# Varying a nanobody against the UvrC GIY-YIG domain

The target is the GIY-YIG domain of UvrABC system protein C from Jannaschia sp.

Target sequence: MSPGVYRMLDSQSRVLYVGKARALKRRVASYAKPSGHSPRIARMIRDTASMMFLTTRTETEALLLEQNLIKQLKPKFNV

Starting nanobody, numbered sequentially along the chain: QVQLQESGGGLVAAGGSLRLSCAASGNSKSPYYMGWYRQAPGKERELVASILGFGITNYADSVKGRFTISRDNAKNTVYLAMASLKPEDTAVYYCAAEYDDDDDDDPDHFSSTKYWGQGTQVTVSS

Structure prediction before any mutation:
Amino acid sequence: MSPGVYRMLDSQSRVLYVGKARALKRRVASYAKPSGHSPRIARMIRDTASMMFLTTRTETEALLLEQNLIKQLKPKFNV
Amino acid sequence: QVQLQESGGGLVAAGGSLRLSCAASGNSKSPYYMGWYRQAPGKERELVASILGFGITNYADSVKGRFTISRDNAKNTVYLAMASLKPEDTAVYYCAAEYDDDDDDDPDHFSSTKYWGQGTQVTVSS
Repeated sequence: MSPGVYRMLDSQSRVLYVGKARALKRRVASYAKPSGHSPRIARMIRDTASMMFLTTRTETEALLLEQNLIKQLKPKFNV
Repeated sequence: QVQLQESGGGLVAAGGSLRLSCAASGNSKSPYYMGWYRQAPGKERELVASILGFGITNYADSVKGRFTISRDNAKNTVYLAMASLKPEDTAVYYCAAEYDDDDDDDPDHFSSTKYWGQGTQVTVSS
């Protein structure tokens, strides 16, 4: 299991969401489940055309990177 | 109207392989979600594998490492490569596709319609 940060991008390569996970592969696979998503998350998944990933050595590194990316990019689906 | 056509089912010996295909037609949009379900006699229909339009996949634990879902978006077709088949994999396999119904940008609203194929029988003999 690898911690890391991921970005969800729309068809115009705009960043829709920045997320982090302790287990990056498991977190990303959960988006493909057919149920269990709020309307907001389901809409984000529908709008997503690609993802970019960056593994980190630690969960703390993932948290800091996530915070910096959210601050910089202010993605549509991050609150 | 959306139609899903499945193919590739049949009888195969345990340890064997099959490849299922399902082509979706009848909608100008591509489905954002496609997947395979199965139903054995006397059991509920269960998810086998699913795939998003951008390639992220999910698998039932019982098939991880043996089954591979893939998708050709140009053809609106989903595939299920099944390897190391076991008698307990015997079931009718159903293709599913979901199309979003939304025309607006309201982030608190989401609506979709799910369509099903007719099913294809997979029988794994011991």

All structures and binding changes described here are computed predictions, not laboratory measurements.

## Trial 1

The starting nanobody, the first reference, received p.Tyr33Phe, p.Ser50Asp, p.Phe54Ile and p.Pro107Arg. Tyr33 had rested on target Pro34, Ser50 had hydrogen-bonded to the target's Ala32 backbone, and Phe54 had covered target Thr48, Ala49 and Met51. Pro107 had grazed target Pro39, Arg40 and Arg43.

Binding-wise, the variant was predicted to be severely impaired. It could not be placed reliably on the target, so no single replacement could be blamed.

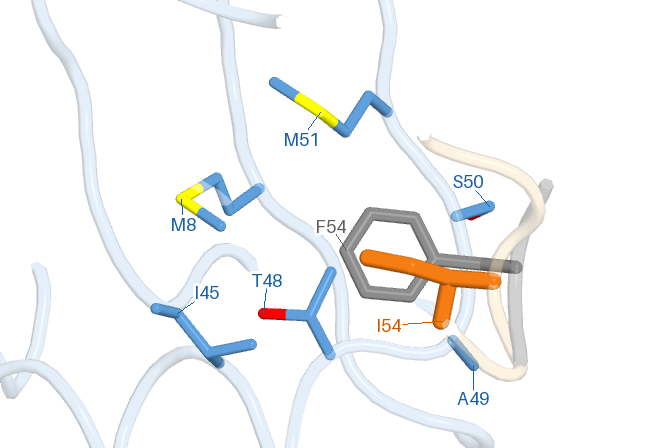
p.Phe54Ile overlaid on the earlier pose near target Thr48, Ala49 and Met51, with the old side chain gray, the new one orange and target residues blue. The close-ups each come from a single predicted structure, whose polar contacts are dashed; the text follows the consensus of the predictions, so the two can differ.

## Trial 2

The replacement p.Tyr99Phe removed a hydroxyl from a CDR3 residue with no lasting target contact.

From what the model said, this likely had no effect on binding, and the reference stood. Phe99 also stayed clear of the target, presumably leaving the interface indifferent to the hydroxyl.

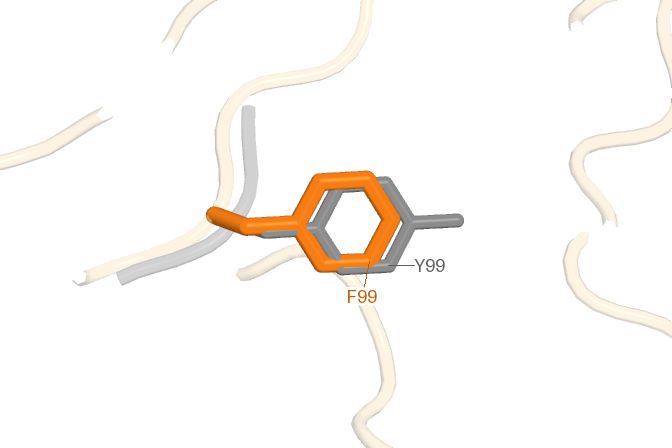
p.Tyr99Phe, with no target residue near enough to draw.

## Trial 3

CDR3 received p.Asp104Leu, p.Pro107Lys, p.Asp108Val and p.Phe110Arg. Asp104 had held target Arg43 by a salt bridge and a backbone hydrogen bond, while Pro107 and Asp108 had skimmed the area around target Pro39 and Arg40. Phe110 had nestled against target Pro39, Ala42, Arg43 and Arg46.

With these replacements, predicted affinity fell sharply. Leu104 and Val108 were disengaged, and Arg110 sat near the like-charged target Arg43. Lys107 gained a backbone hydrogen bond to that arginine, but binder Asp102, Asp106 and Lys107's neighbor His109 lost their links to it. Making the loop more positive probably suited this arginine-rich surface poorly.

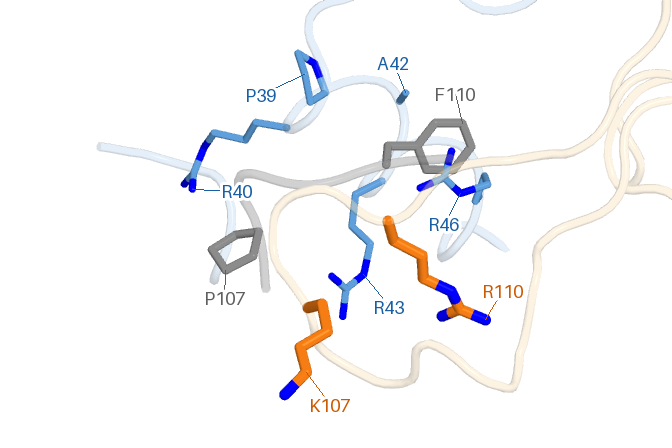
p.Phe110Arg and p.Pro107Lys near target Pro39, Arg40, Arg43 and Arg46.

## Trial 4

The replacement p.Asp100Ser altered a CDR3 residue that had lain against target Arg46 and formed a salt bridge with it.

It was evaluated for binding, and the computed call was favorable, making this the new reference. Ser100 still touched target Arg46, now through a hydrogen bond. In so acidic a loop, a small neutral partner may have served the arginine with less repulsion from neighboring aspartates.

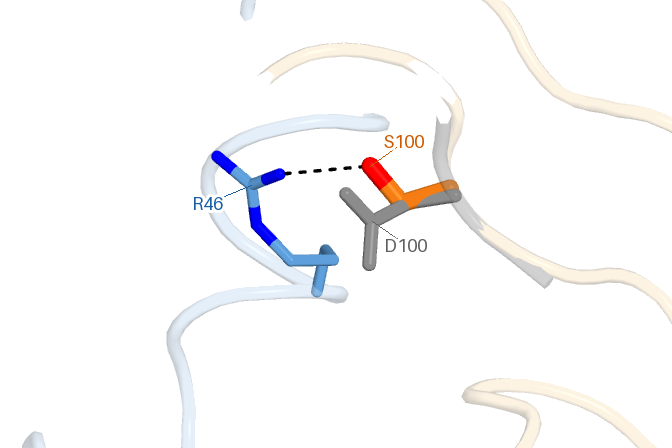
p.Asp100Ser beside target Arg46.

## Trial 5

This trial combined p.Ser50Lys, p.Thr57Asp, p.Asn58Asp and p.Asp108Tyr. Ser50 and Asn58 had both met target Ala32, and Thr57 had brushed target Ala29 and Ala32. In the current reference, Asp108 formed a salt bridge with target Arg40.

The variant was expected to bind far less tightly than the reference, and no dependable complex emerged. Crowding charges around a small nonpolar alanine may have been costly, as may losing the salt bridge.

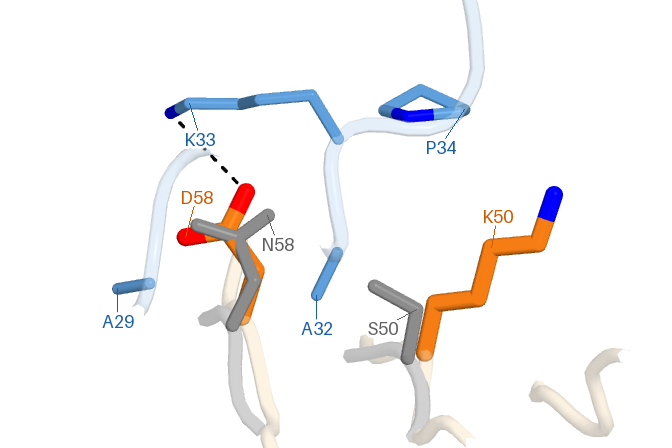
p.Asn58Asp and p.Ser50Lys near target Ala29, Ala32, Lys33 and Pro34.

## Trial 6

The replacement p.Asp104Tyr tested alone the aspartate that had made a salt bridge and a backbone hydrogen bond with target Arg43.

In binding terms, the variant was predicted to be essentially unchanged, and it was not kept. Tyr104 preserved the backbone bond without the salt bridge, suggesting that this particular charge was dispensable.

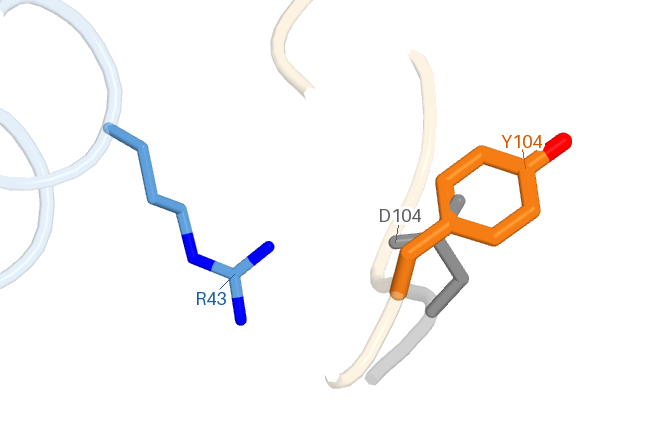
p.Asp104Tyr beside target Arg43.

## Trial 7

In CDR2, p.Leu52Arg changed a leucine that had sat against target Tyr31, Ala32 and Ile45.

According to the model, this likely diminished binding greatly. Arg52 still touched target Ala32 and Ile45 and hydrogen-bonded to the backbone of target Tyr31 and Lys33. Binder Ile56 left target Met51 for Ala32, and binder Pro107 settled against target Arg40. The new bonds probably could not repay the cost of putting a charge into a hydrophobic patch.

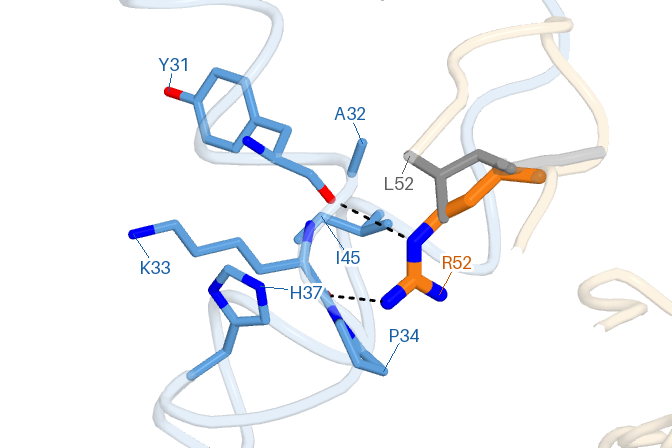
p.Leu52Arg near target Tyr31, Ala32, Lys33 and Ile45.

## Trial 8

Next came p.Phe54Asn, p.Asn58Ile, p.His109Tyr and p.Phe110Tyr. Phe54 had covered target Thr48, Ala49 and Met51, and Asn58 had touched target Ala32. His109 had made a backbone hydrogen bond to target Arg43, and Phe110 had lain along the same helix.

Predicted affinity stayed about level, and the reference was retained. The nanobody bound differently in the model, however: Ile58 met target Val28, Met51 and Phe53, Asn54 only grazed target Ile45, and neither tyrosine held a contact. The tie therefore said little about how these residues would fare in the original arrangement.

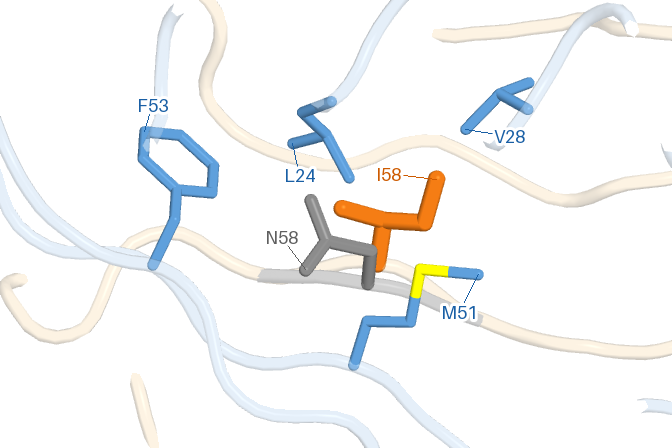
p.Asn58Ile near target Val28, Met51 and Phe53, with the old binder overlaid on the new pose.

## Trial 9

This variant carried p.Ser50Ile, p.Asn58Asp, p.Asp106Thr and p.Phe110Arg. Ser50 and Asn58 had engaged target Ala32, Asp106 had made a backbone hydrogen bond to target Arg43, and Phe110 had fitted beside that arginine.

The computed verdict on binding was strongly unfavorable, with no credible placement on the target. An arginine among the target's own was a plausible liability, but CDR2 had changed too.

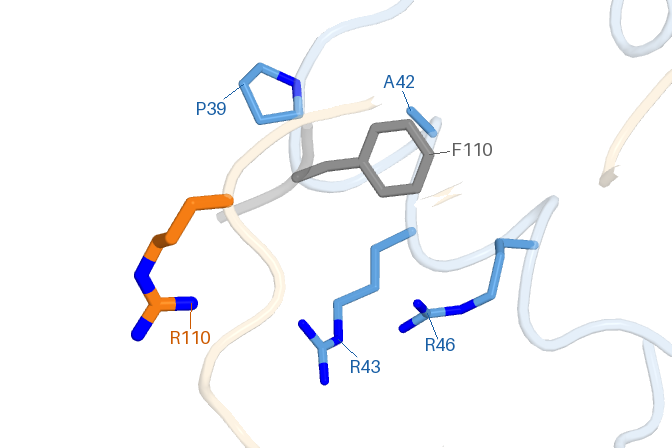
p.Phe110Arg overlaid on the earlier pose near target Pro39, Ala42, Arg43 and Arg46.

## Trial 10

The replacements were p.Gly53Ser, p.Asn58Phe, p.Glu98Leu and p.His109Lys. Gly53 had made no persistent contact, Asn58 had touched target Ala32, Glu98 had skimmed target Pro34, and His109 had formed a backbone hydrogen bond with target Arg43.

This variant was predicted to bind more tightly and became the reference. Phe58 spread over target Ala32 and Lys33, Leu98 leaned on target Pro34, Ser53 brushed target Thr48, and Lys109 kept the backbone bond. Better nonpolar coverage of target residues 32 to 34 was a likely explanation, though no replacement was isolated.

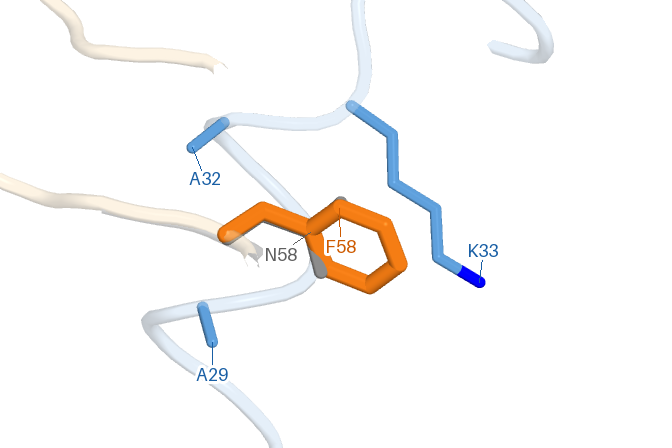
p.Asn58Phe near target Ala29, Ala32 and Lys33.

## Trial 11

Here p.Phe54Tyr was paired with p.Lys109Trp. Phe54 had rested on target Thr48, Ala49 and Met51, and Lys109 had made the backbone bond to target Arg43.

Binding-wise, the modelled variant was impaired. Tyr54 kept the ring's contacts, reached target Ser50 and hydrogen-bonded to the target's Ile45 backbone. Trp109 lay against target Arg46 instead of bonding to Arg43, while binder Ser100, Asp106 and Asp108 lost their polar links to target Arg46, Arg43 and Arg40, respectively. Disruption of CDR3 may have outweighed any local gain.

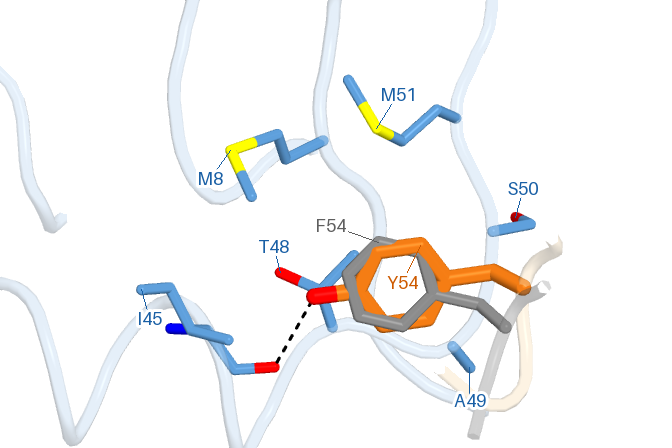
p.Phe54Tyr near target Ile45, Thr48, Ala49, Ser50 and Met51.

## Trial 12

The replacement p.Ser53Thr added a methyl group to a residue in glancing contact with target Thr48.

The model suggested little effect on binding, so serine stayed. Thr53 made the same marginal contact, and the methyl apparently found nothing to fill.

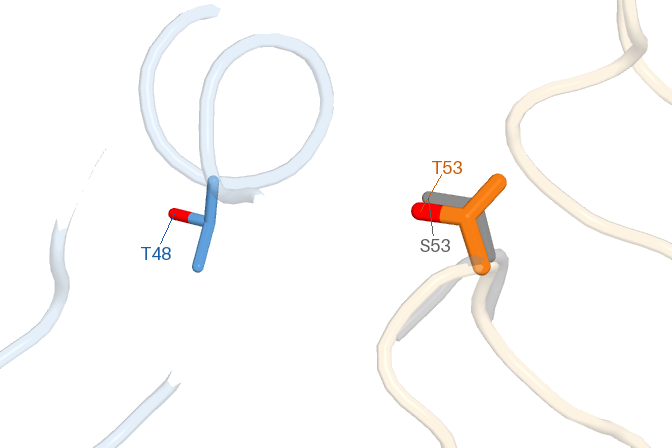
p.Ser53Thr beside target Thr48.

## Trial 13

This trial brought together p.Tyr33Glu, p.Phe54Tyr, p.Thr57Val and p.Lys109Tyr. Tyr33 had lain on target Pro34, Phe54 on target residues around Met51, and Thr57 lightly against target Ala29 and Ala32. Lys109 had supplied its backbone bond to target Arg43.

With this combination, expected affinity dropped steeply, and the complex was left undefined. Glutamate would be a poor substitute for a ring against proline, but its share of the loss was unknown.

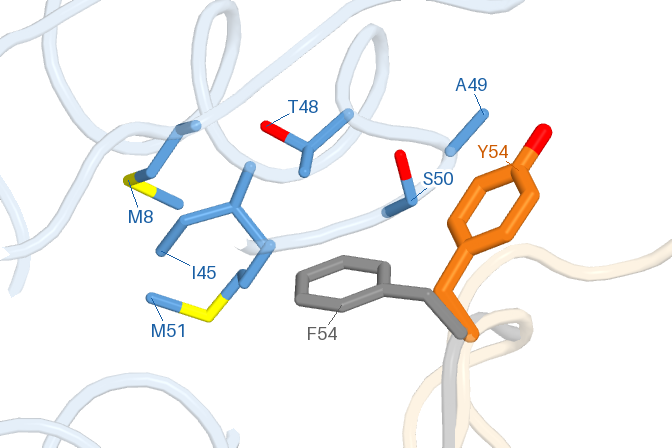
p.Phe54Tyr overlaid on the earlier pose near target Thr48, Ala49 and Met51.

## Trial 14

CDR3 received p.Asp106Trp and p.Phe110Glu. Asp106 had made a backbone hydrogen bond to target Arg43, and Phe110 had contacted target Pro39, Ala42, Arg43 and Arg46.

The pair was assessed for binding, and the prediction was highly unfavorable. Trp106 merely brushed target Arg43, Glu110 hardly reached target Arg46, and binder Asp103 lost a salt bridge to the latter. Complementary charge apparently could not make up for the lost packing and bonds.

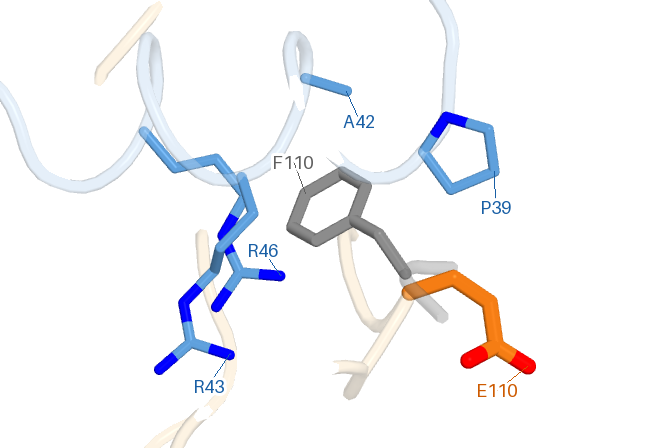
p.Phe110Glu near target Pro39, Ala42, Arg43 and Arg46.

## Trial 15

The replacements p.Phe54Lys and p.Phe110Leu removed the rings that had covered the target's Thr48 to Met51 stretch and its Pro39 to Arg46 helix.

The variant was predicted to bind much less tightly than the reference, and no trustworthy arrangement was found. Both hydrophobic contacts may have been compromised, although their contributions could not be separated.

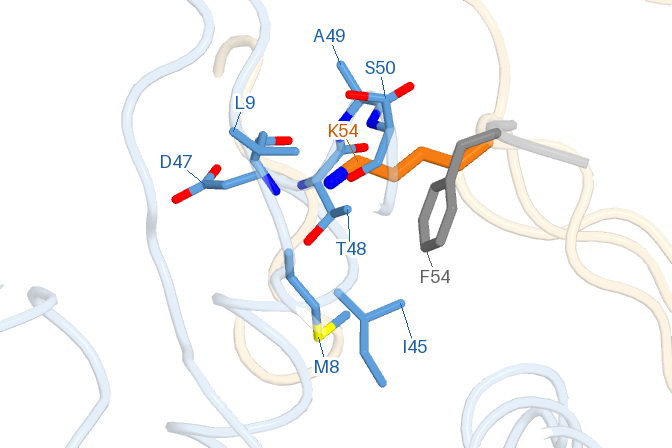
p.Phe54Lys overlaid on the earlier pose near target Ile45, Thr48 and Ala49.

## Trial 16

This variant combined p.Tyr32Lys, p.Ser50Asn, p.Phe54Tyr and p.Thr57Val. Binder Tyr32 had leaned on target Arg46, and Ser50 had hydrogen-bonded to the target's Ala32 backbone. Phe54 had covered target Thr48, Ala49 and Met51, while Thr57 had grazed target Ala29 and Ala32.

Computed binding was badly impaired, with no convincing docked structure. Lysine facing target Arg46 and a larger residue at binder position 50 were both possible causes.

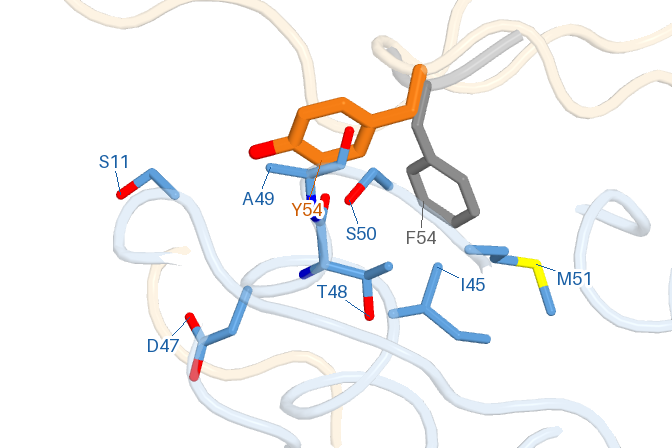
p.Phe54Tyr overlaid on the earlier pose near target Ile45, Thr48, Ala49 and Met51.

## Trial 17

The replacement p.Pro107Tyr changed a proline that had only skimmed target Arg40 and Arg43.

By the model's account, binding was likely unaffected, and the reference remained. Tyr107 lay against target Arg43, Lys76 and Phe77 and hydrogen-bonded to Lys76. These contacts did not explain the lack of improvement.

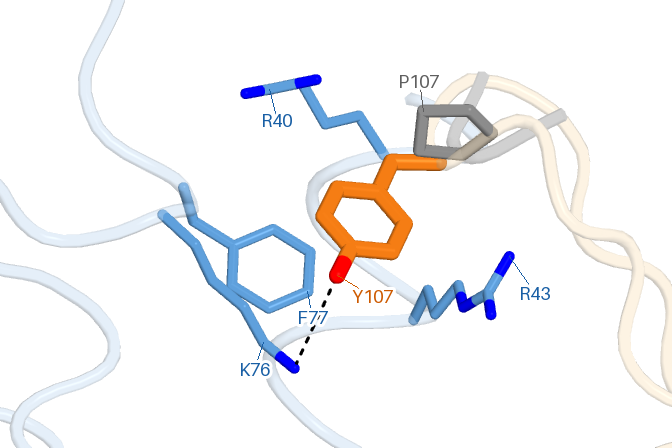
p.Pro107Tyr near target Arg40, Arg43, Lys76 and Phe77.

## Trial 18

The pair p.Tyr33Trp and p.Phe58Trp enlarged the rings that had touched target Pro34 and target Ala32 and Lys33, respectively.

With both in place, predicted affinity increased, and the variant became the reference. Trp33 stayed on target Pro34 and added a hydrogen bond to the target's Ala32 backbone. Trp58 kept its predecessor's contacts and extended to target Ala29. Indoles offer a broad face and a hydrogen-bond donor, which probably suited these small residues and their accessible backbone, though neither could be credited alone.

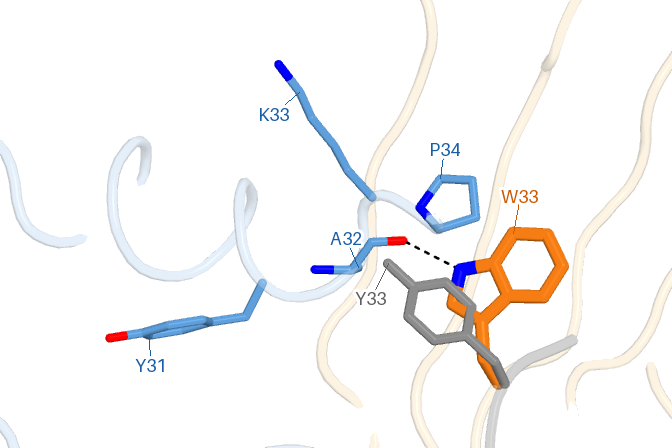
p.Tyr33Trp near target Tyr31, Ala32, Lys33 and Pro34.

## Trial 19

CDR2 received p.Ser53Lys and p.Ile56Gln. Ser53 had brushed target Thr48, and Ile56 had sat against target Val28 and Met51.

The computed call on binding was unfavorable, and the pair was dropped. Lys53 held no contact, while Gln56 touched target Val28 and Ala29 but left Met51. Losing that hydrophobic contact was a plausible cause.

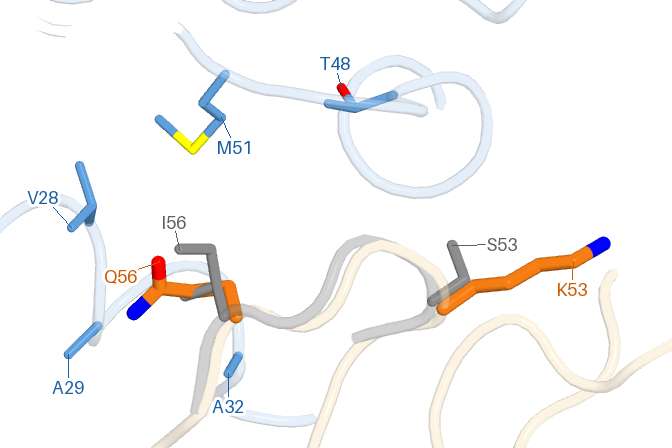
p.Ile56Gln and p.Ser53Lys near target Val28, Ala29, Thr48 and Met51.

## The final design and what the target wants

The best design came from trial 18 and carried p.Tyr33Trp, p.Gly53Ser, p.Asn58Trp, p.Glu98Leu, p.Asp100Ser and p.His109Lys. It was predicted to bind far better than the start, with a confidently modelled interface.

Final sequence: QVQLQESGGGLVAAGGSLRLSCAASGNSKSPYWMGWYRQAPGKERELVASILSFGITWYADSVKGRFTISRDNAKNTVYLAMASLKPEDTAVYYCAALYSDDDDDDPDKFSSTKYWGQGTQVTVSS

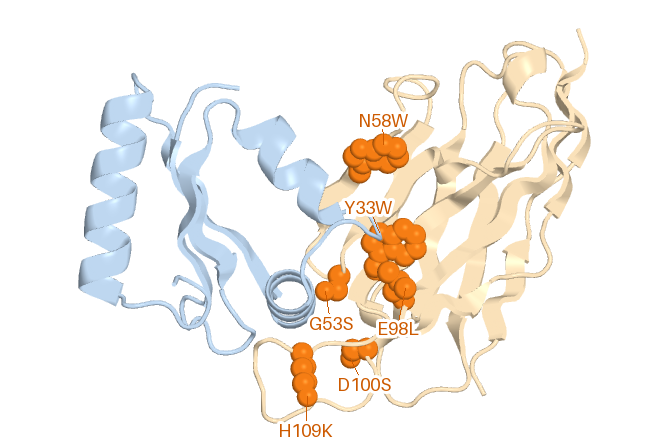
The final complex, with the target pale blue, the binder pale orange and side chains differing from the start as orange spheres.

The predictions favored broad, mostly nonpolar coverage of target Ala29 and residues 32 to 34, supplied by binder Trp33, Trp58, Leu98 and framework Leu47. Small, polar Ser50 bonded to the target backbone there, and every variant replacing it fared badly, though always with other changes. Next door, they favored hydrophobic residues at binder positions 52, 54 and 56, against target Val28, Tyr31, Ile45 and Met51.

On the target's arginine-rich helix, they favored the binder's Phe110 and Tyr32 rings, a small hydrogen-bonding Ser100, salt bridges from Asp103 and Asp108, and backbone hydrogen bonds between CDR3 and target Arg43. Not every acid mattered: position 100 did better without one, and position 104 did not need one.

The predictions argued most directly against arginine at binder position 52. Combined replacements also cautioned against either charge at 110, a polar residue at 56, and bulky residues that disturb CDR3's bonds to the arginines. Extra contacts alone, as at position 107, brought no predicted gain.